# A nanobody on the helical surface of FliT

The nanobody covers a mostly helical surface of the flagellar protein FliT from Aeromonas, where aliphatic side chains and a tyrosine lie among polar and acidic residues.

Target sequence: MATLALASLQQALTENYEQIESLLASKSYDIALVSMDYRQSLIERLLLLVENDPTLKQDAILLATVLSRQEESMKKVASDHHQVIFKKLSSIGLASKAKQIYSVNSKEF

Starting nanobody: QVQLQESGGGLVQPGGSLRLSCAASGSDFPPKQMGWYRQPPGKQREWVATITRDGNPGYADSVKGRFAISRDNAKNTVYLQMNDLKPEDTAVYYCNALYNREKSWGQGTQVTVSS

Predicted structure:
């Protein structure tokens, strides 16, 4: 059940990334911001899933690496003139989320 | 509990047109976004088009200029007008709606573009 929940989140995050990157490439920033709010909710669900099942730690770390690459790609596509996009991407970025994932698993030991 | 119902799929020749509809029920409030994804045979589901509550549309590159998304907030319904259809547009088309922090999905409608 936990493995199926992780796979479902991974699919949702992949679809979310592909949509956001296409929206940013077409400069559809207002639409992209709504999709980024959704992305933040998916990442929060991922953190809760790992907190409730620490056996998912390694899979979650691998996924966090993918999410970090996605964030960097989205920043490259976004215009430097759109500070709201950069601020949003930084607030949901890997460094903050990886720290939380890492902290959840270290509490088990 | 939000439910989505797609309609309008079918078999069409290359160059033809179809209009998909999707009605959301179970909420009086219009969703932040409604949209369409599609799953071609043997492939992963891909984003097609999205429209905000205010009517601002966004499209995947593969459908720009051929597809038009619109919505009727009074009916909580989204539409996808598909023109100049190509065999690569063959897929199950899924409607979705984003309310607060959750995306709801329909069961899908088949679109087949074949001679």
């Amino acid at each position: 059940m936990a493995t199926l929940a992780l796979a479902s989140l991974q699919q949702a995050l992949t679809e979310n990334y592909e949509q956001i990157e296409s929206l940013l490439a077409s400069k559809s920033y207002d639409i992209a911001l709504v999709s980024m709010d959704y992305r933040q909710s998916l990442i929060e669900r991922l953190l809760l899933l790992v907190e409730n099942d620490p056996t998912l730690k390694q899979d979650a770390i691998l996924l966090a690496t993918v999410l970090s690459r996605q964030e960097e790609s989205m920043k490259k596509v976004a215009s430097d003139h759109h500070q709201v996009i950069f601020k949003k991407l930084s607030s949901i970025g890997l460094a903050s989320k990886a720290k939380q994932i890492y902290s959840v698993n270290s509490k088990e030991f | 509990q939000v439910q989505l119902q797609e309609s309008g799929g079918g078999l069409v020749q290359p160059g033809g047109s179809l209009r998909l509809s999707c009605a959301a029920s179970g909420s009086d409030f219009p969703p932040k976004q409604m949209g369409w994804y599609r799953q071609p045979p043997g492939k992963q589901r891909e984003w097609v088009a999205t429209i905000t509550r205010d009517g601002n549309p966004g499209y995947a590159d593969s459908v720009k200029g051929r597809f038009a998304i619109s919505r009727d907030n009074a009916k909580n319904t989204v539409y996808l007008q598909m023109n100049d259809l190509k065999p690569e547009d063959t897929a199950v088309y899924y409607c979705n709606a984003l309310y607060n922090r959750e995306k709801s999905w329909g069961q899908g409608t088949q679109v087949t573009v074949s001679s």

All structures and effects described here come from computation, not from experiment. Numbering is sequential along each chain rather than by an antibody scheme, and residues belong to the nanobody unless marked as the target's.

At the start, CDR1 and CDR2 cover target Q19, I31 and V34, while CDR3 lies along target Y38, S41, E44 and R45. Framework residues Y37 and R45 meet target E15, and W47 rests against target Q19, S22 and L23. Each candidate is built on the parent, the best design so far, and its replacements carry forward only if it becomes the new parent.

## The CDRs along target I31 to R45

Candidate 1 carries K32A, P57A, G58A and K103M. Once these are introduced, the predicted interaction with FliT strengthens, and this becomes the parent. A32 in CDR1 gives up the lysine's contact with target V34. In CDR2, A57 still grazes target I31, and A58 adds target S28 to faint contacts with target L23 and I31. M103 in CDR3 lies against target Y38 as the lysine did. An uncharged chain may suit that ring better, but no replacement can be credited alone.

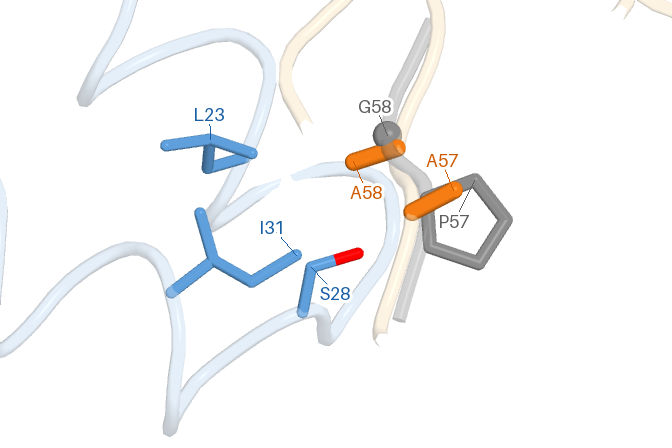
G58A and P57A near target L23, S28 and I31, with old side chains gray, new ones orange and target residues blue. Each close-up shows one of several predicted models, with close polar atoms joined by dashes; a bond that most other predictions lack is treated as absent in the text.

Candidate 2 combines Q33Y, T50L, A57D and A58M. One would expect it to bind far more weakly than the parent. In the parent, Q33 hydrogen-bonds to the backbone of target I31 and touches target V34, while T50 hydrogen-bonds to target Q19. Leucine has no hydroxyl for that bond, and the other replacements add bulk near target I31. Either could matter, but the variant cannot be placed reliably.

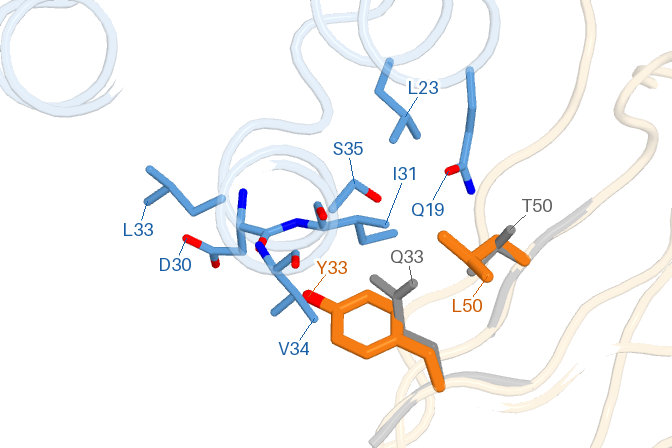
Q33Y and T50L laid onto the parent's pose, near target Q19, I31 and V34.

Candidate 3, with A57M, L98W, R101H and E102G, behaves in the model as a severely compromised binder. Its position on FliT is uncertain. The parent's R101 forms a salt bridge with target E44 and backbone hydrogen bonds to target S41 and R45. A shorter, mostly neutral histidine probably cannot keep that bridge, and tryptophan may crowd the place where L98 meets target Y38.

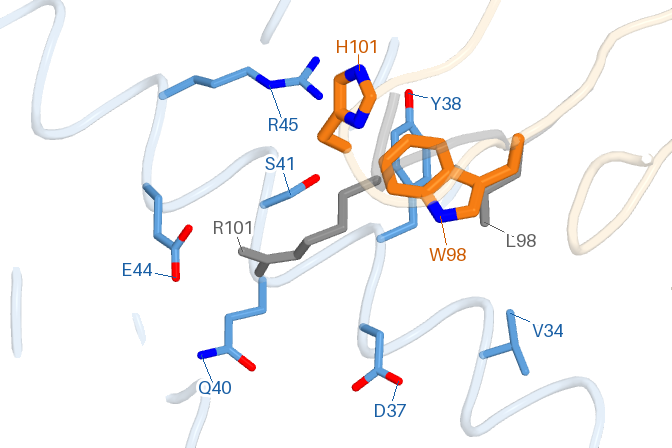
L98W and R101H overlaid on the parent's pose, beside target Y38, S41 and E44.

## CDR2 and target I31

Candidate 4 pairs T52I with N56Y. When they are introduced, the modelled complex is weaker. T52 and N56 both rest on target I31 in the parent. The variant docks differently, with I52 against target Y38 and Y56 against target D37 and Y38. The larger, more hydrophobic pair may favor that aromatic neighborhood at the expense of the original fit.

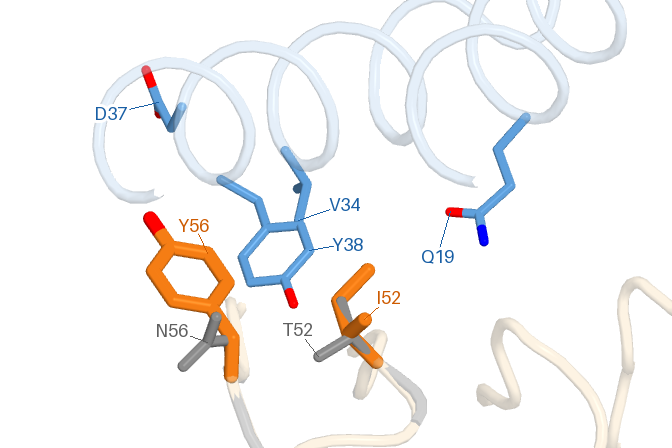
N56Y and T52I near target D37 and Y38, with the parent laid onto the new pose.

Candidate 5 brings A57R and E102Y. Once both are in place, the predicted interaction weakens sharply. In the parent, A57 skims target I31 and E102 skims target R45. In the variant's different pose the partners swap, with R57 near target R45 and Y102 near target I31. Such faint contacts do little to explain so large a loss.

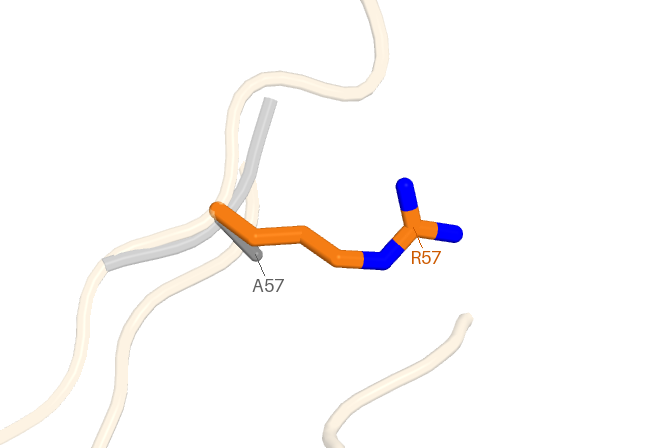
A57R with the parent laid onto the new pose and no target residue close enough to draw.

Candidate 6 contains T50F, T52L, N56Q and M103E. It is expected to hold the target much more weakly than the parent does. No dependable pose emerges. Phenylalanine cannot supply the hydrogen bond from T50 to target Q19, and positions 52 and 56 both grow beside target I31. Glutamate also puts a charge where methionine meets target Y38, plausibly a poor match for this acidic helix.

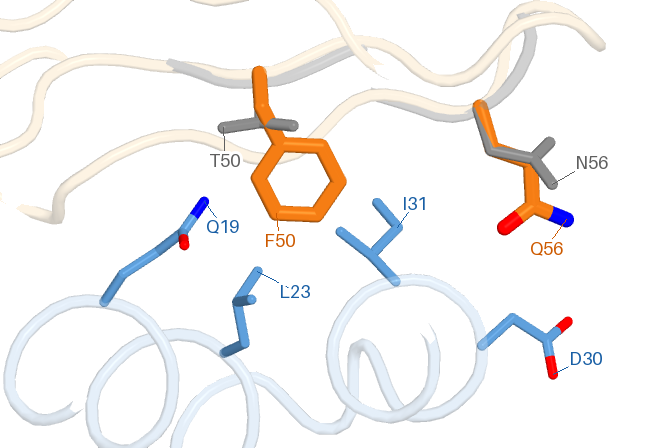
N56Q and T50F superimposed on the parent's pose, near target Q19, D30 and I31.

## CDR3 and the helix bearing target Y38 and E44

Candidate 7, carrying A58S, L98F and R101Y, is computed to be a much poorer binder. The model cannot settle on a placement. Tyrosine lacks the positive charge that pairs R101 with target E44, and a rigid phenylalanine may fit target Y38 less well than leucine. Serine adds a hydroxyl where A58 makes only glancing contacts.

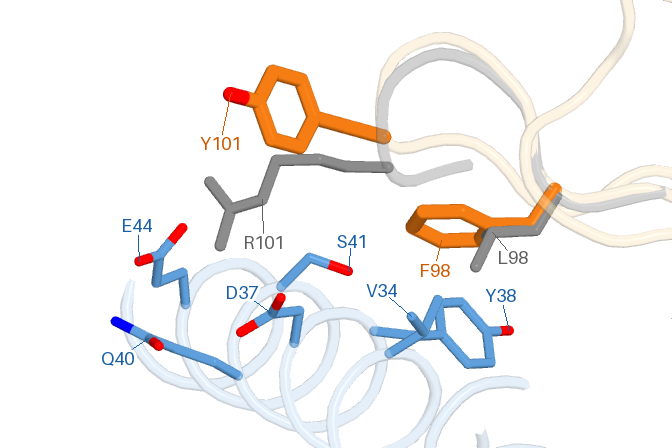
R101Y and L98F laid onto the parent's pose, beside target Y38, S41 and E44.

Candidate 8 introduces A58V, L98Q, R101P and M103S. With these, the predicted complex is far weaker. Its geometry is unreliable, but both hydrophobic neighbors of target Y38, L98 and M103, become polar. Proline removes the charge facing target E44 and constrains a stretch of backbone that hydrogen-bonds to FliT in the parent, so CDR3 may lose its shape as well.

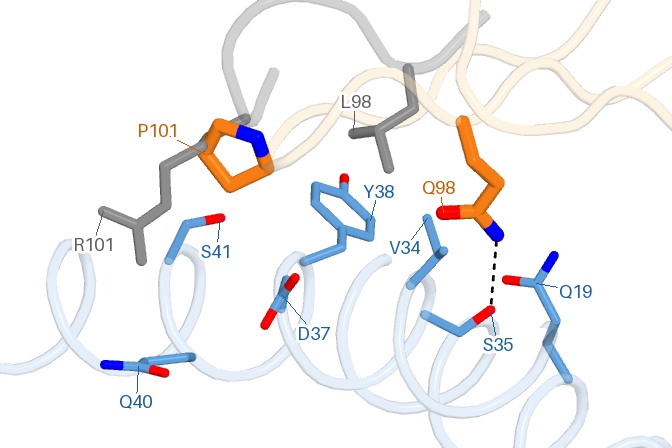
R101P and L98Q with target D37, Y38 and S41.

Candidate 9 has Q33S, T50L, R101K and M103F. Once they are made, the computed interaction weakens greatly. Lysine keeps a positive charge for target E44, though without arginine's broad hydrogen-bonding group. Meanwhile, serine may be too short to reach the backbone of target I31, and leucine cannot hydrogen-bond to target Q19. The pose is unresolved, and whether lysine alone would serve remains open.

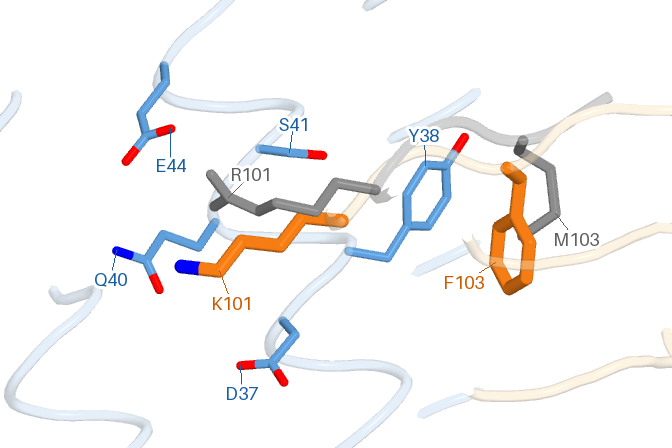
R101K and M103F with target D37, Y38 and E44.

Candidate 10 changes consecutive residues through R101Y, E102D and M103I. One would expect much looser binding than the parent's. No trustworthy arrangement is found. Aspartate keeps the acid near target R45, and isoleucine keeps a hydrophobic group for target Y38. Losing the salt bridge to target E44 is therefore a natural suspect, although the other replacements alter reach and shape.

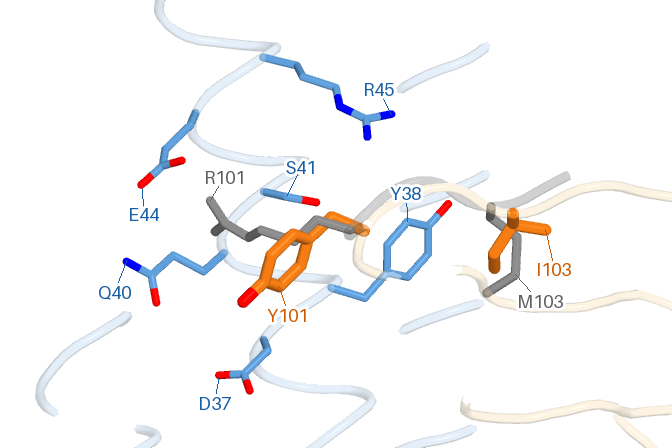
R101Y and M103I beside target Y38, E44 and R45.

Candidate 11, with L98R, R101D and E102V, is predicted to be a badly impaired binder. It has no well-defined pose. Aspartate reverses the charge facing target E44, likely turning attraction into repulsion. Arginine puts a long, charged chain where leucine lies against target Y38, and valine removes the acid near target R45.

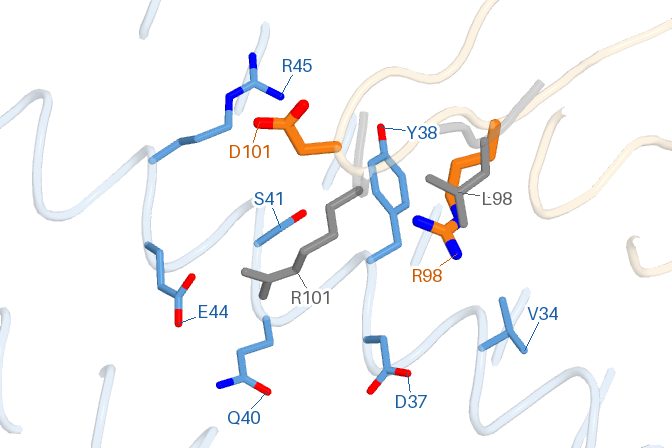
R101D and L98R among target D37, Y38, E44 and R45.

## The CDRs around target Q19, D30 and V34

Candidate 12 combines T50R, A58P, L98F and E102S. When these are introduced, the modelled complex is much weaker. Its new contacts cannot be assigned with confidence. Arginine may be too long for the space where T50 bonds to target Q19, and proline may distort the backbone near target L23 and S28. The leucine beside target Y38 is lost too.

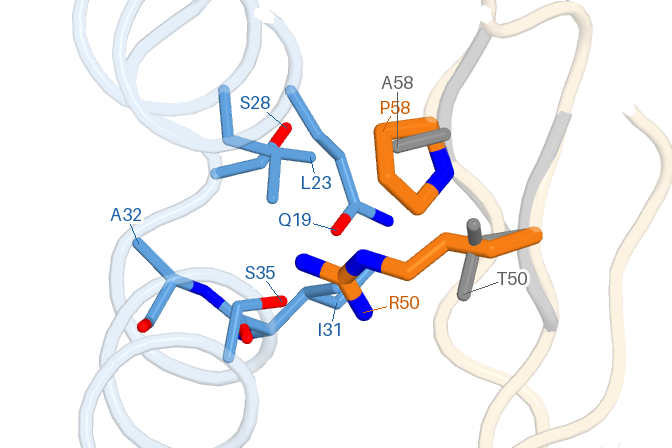
T50R and A58P overlaid on the parent's pose, near target Q19, L23, S28 and I31.

Candidate 13 pairs N56T with A57R. Once they are introduced, the predicted interaction persists essentially unaltered, and the parent stays. T56 rests on target I31 as asparagine did, and R57 only brushes that residue, like alanine. Arginine is thus tolerated here, which suggests that the loss in candidate 5 comes from E102Y or from that combination.

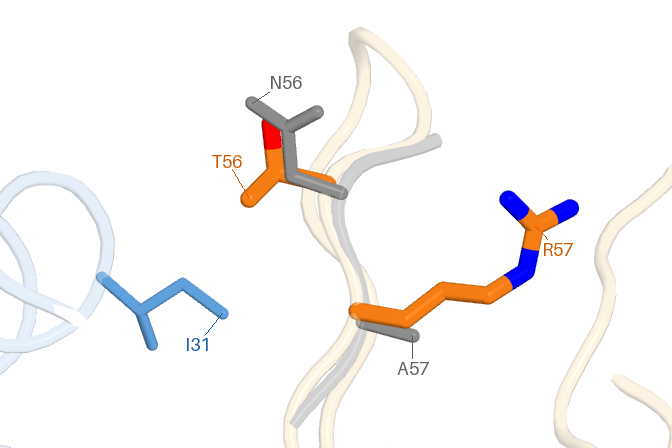
N56T and A57R beside target I31.

Candidate 14 carries T52I, D54S and N56S. One would expect it to bind more tightly than the parent, which it replaces. Where threonine met only target I31, I52 spans target D30, I31 and V34. S56 keeps the contact with target I31 and gains a hydrogen bond to target D30. S54 lightly touches that same aspartate, whereas D54 had no steady partner and may have been repelled. Q33 loses its bond to the backbone of target I31 and bonds to target S35 instead. Since T52I also appears in candidate 4, its value seems to depend on its neighbors, perhaps on a small residue at 56.

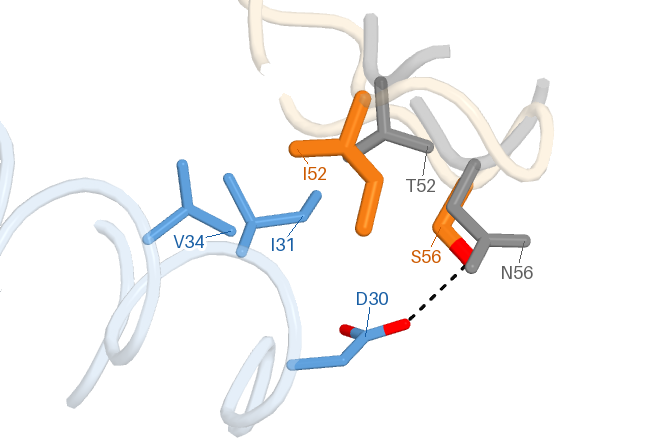
T52I and N56S with target D30, I31 and V34.

Candidate 15, with Q33F, A57Y and L98V, behaves computationally as a far poorer binder than this parent. F33 lies against target V34 but gives up the hydrogen bond to target S35. Y57 remains marginal at target I31, and V98 still meets target Y38. The missing bond and valine's shorter reach are plausible causes, though neither is tested alone.

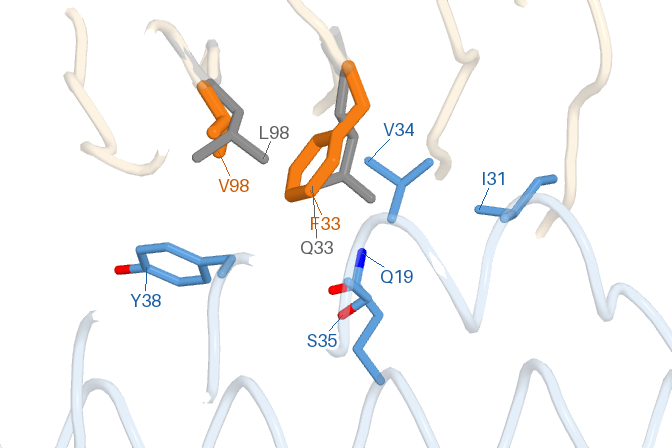
Q33F and L98V near target V34, S35 and Y38.

Candidate 16 brings I52V, S56D, E102M and M103W. With these in place, the predicted complex is far weaker. No convincing docking results. Aspartate would set a negative charge beside target D30, the hydrogen-bond partner of S56. Valine trims the side chain covering target I31 and V34, and tryptophan may be too bulky for methionine's place at target Y38.

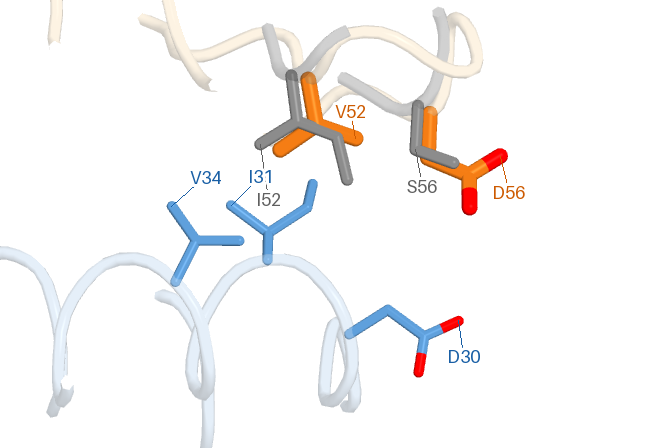
S56D and I52V beside target D30, I31 and V34.

Candidate 17 contains T50M, S56Y, A57Q and R101L. Once they are introduced, the modelled interaction weakens drastically. The binding mode is left undetermined. The replacements take away the side chains that link T50 to target Q19, S56 to target D30 and R101 to target E44, so CDR2 and CDR3 probably lose polar anchors together.

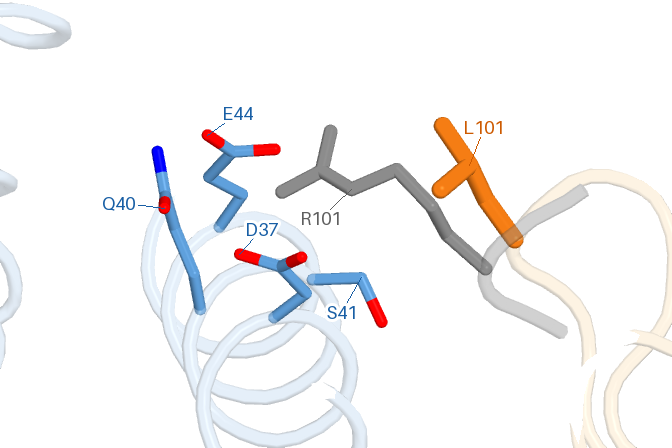
R101L laid onto the parent's pose, near target D37, Q40, S41 and E44.

Candidate 18 pairs I52E with S54D. It is expected to bind far more weakly than the parent. The pose shifts, and position 52 leaves target D30, I31 and V34 to lie against target A12, near the like charge of target E15. D54 has no steady partner, T50 loses contact with target I31, and S56 loses its bond to target D30. The added acids plausibly drive CDR2 off a patch that is both hydrophobic and negative.

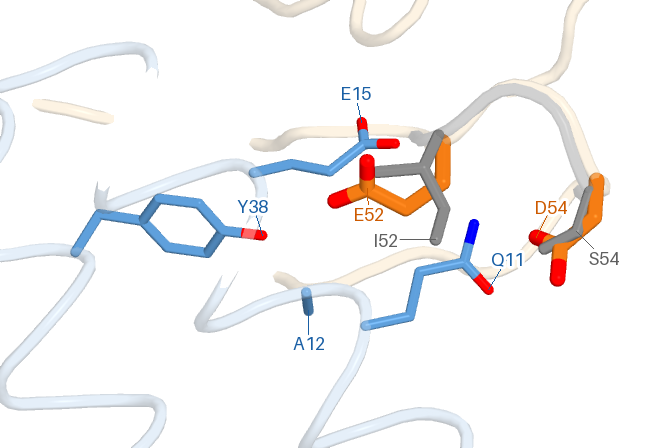
I52E and S54D with target Q11, A12, E15 and Y38, the parent laid onto the new pose.

## Loop positions beside the interface

Candidate 19, carrying F29E and Y99L, is predicted to be an improved binder and becomes the parent. Neither position 29 in CDR1 nor position 99 in CDR3 holds a steady contact with FliT, before or after. The contacts do not explain the gain, though an indirect effect on loop shape is possible.

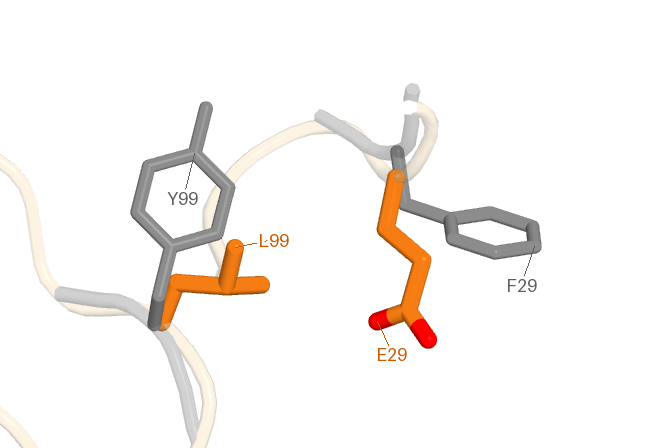
F29E and Y99L, with no target residue close enough to draw.

## The whole interface

Candidate 19 is the best design overall, with a confidently modelled interface and predicted binding far better than the starting nanobody's. It accumulates K32A, P57A, G58A and K103M, then T52I, D54S and N56S, then F29E and Y99L.

Final nanobody: QVQLQESGGGLVQPGGSLRLSCAASGSDEPPAQMGWYRQPPGKQREWVATIIRSGSAAYADSVKGRFAISRDNAKNTVYLQMNDLKPEDTAVYYCNALLNREMSWGQGTQVTVSS

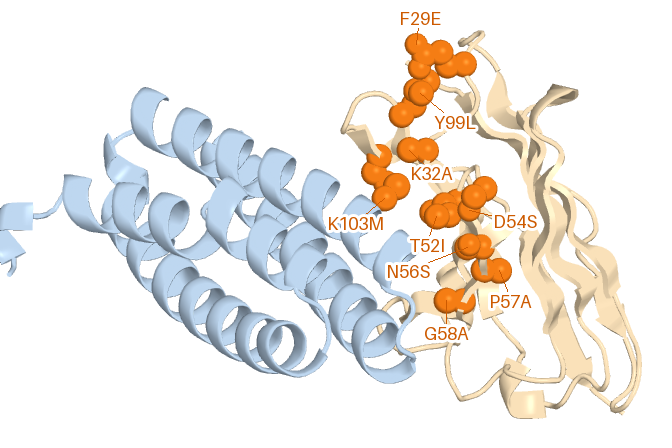
The final complex, with the target pale blue, the binder pale orange and side chains that differ from the start as orange spheres.

The predictions favor hydrophobic side chains of moderate size flanked by specific polar contacts. In CDR2, that means isoleucine at 52 over target I31 and V34, with small hydroxyl residues at 50 and 56 bonding to target Q19 and D30, and a neutral serine at 54. In CDR1, glutamine at 33 bonds to target S35. In CDR3, leucine at 98 and methionine at 103 lie against target Y38, while arginine at 101 forms salt bridges with target D37 and E44 and backbone hydrogen bonds to target S41 and R45. The framework contacts, never varied, remain Y37 and R45 at target E15 and W47 across target Q19, S22 and L23.

The predictions disfavor acids facing target D30, larger residues at 50, tyrosine at 56, and replacement of Q33, L98, R101 or even the lightly engaged E102. Because these changes all come in groups, each warning is an inference from combinations. Position 57 can accept alanine or arginine, but the favored designs all keep the hydrogen bond to target Q19, nonpolar cover on target I31 and Y38, and an arginine facing target E44.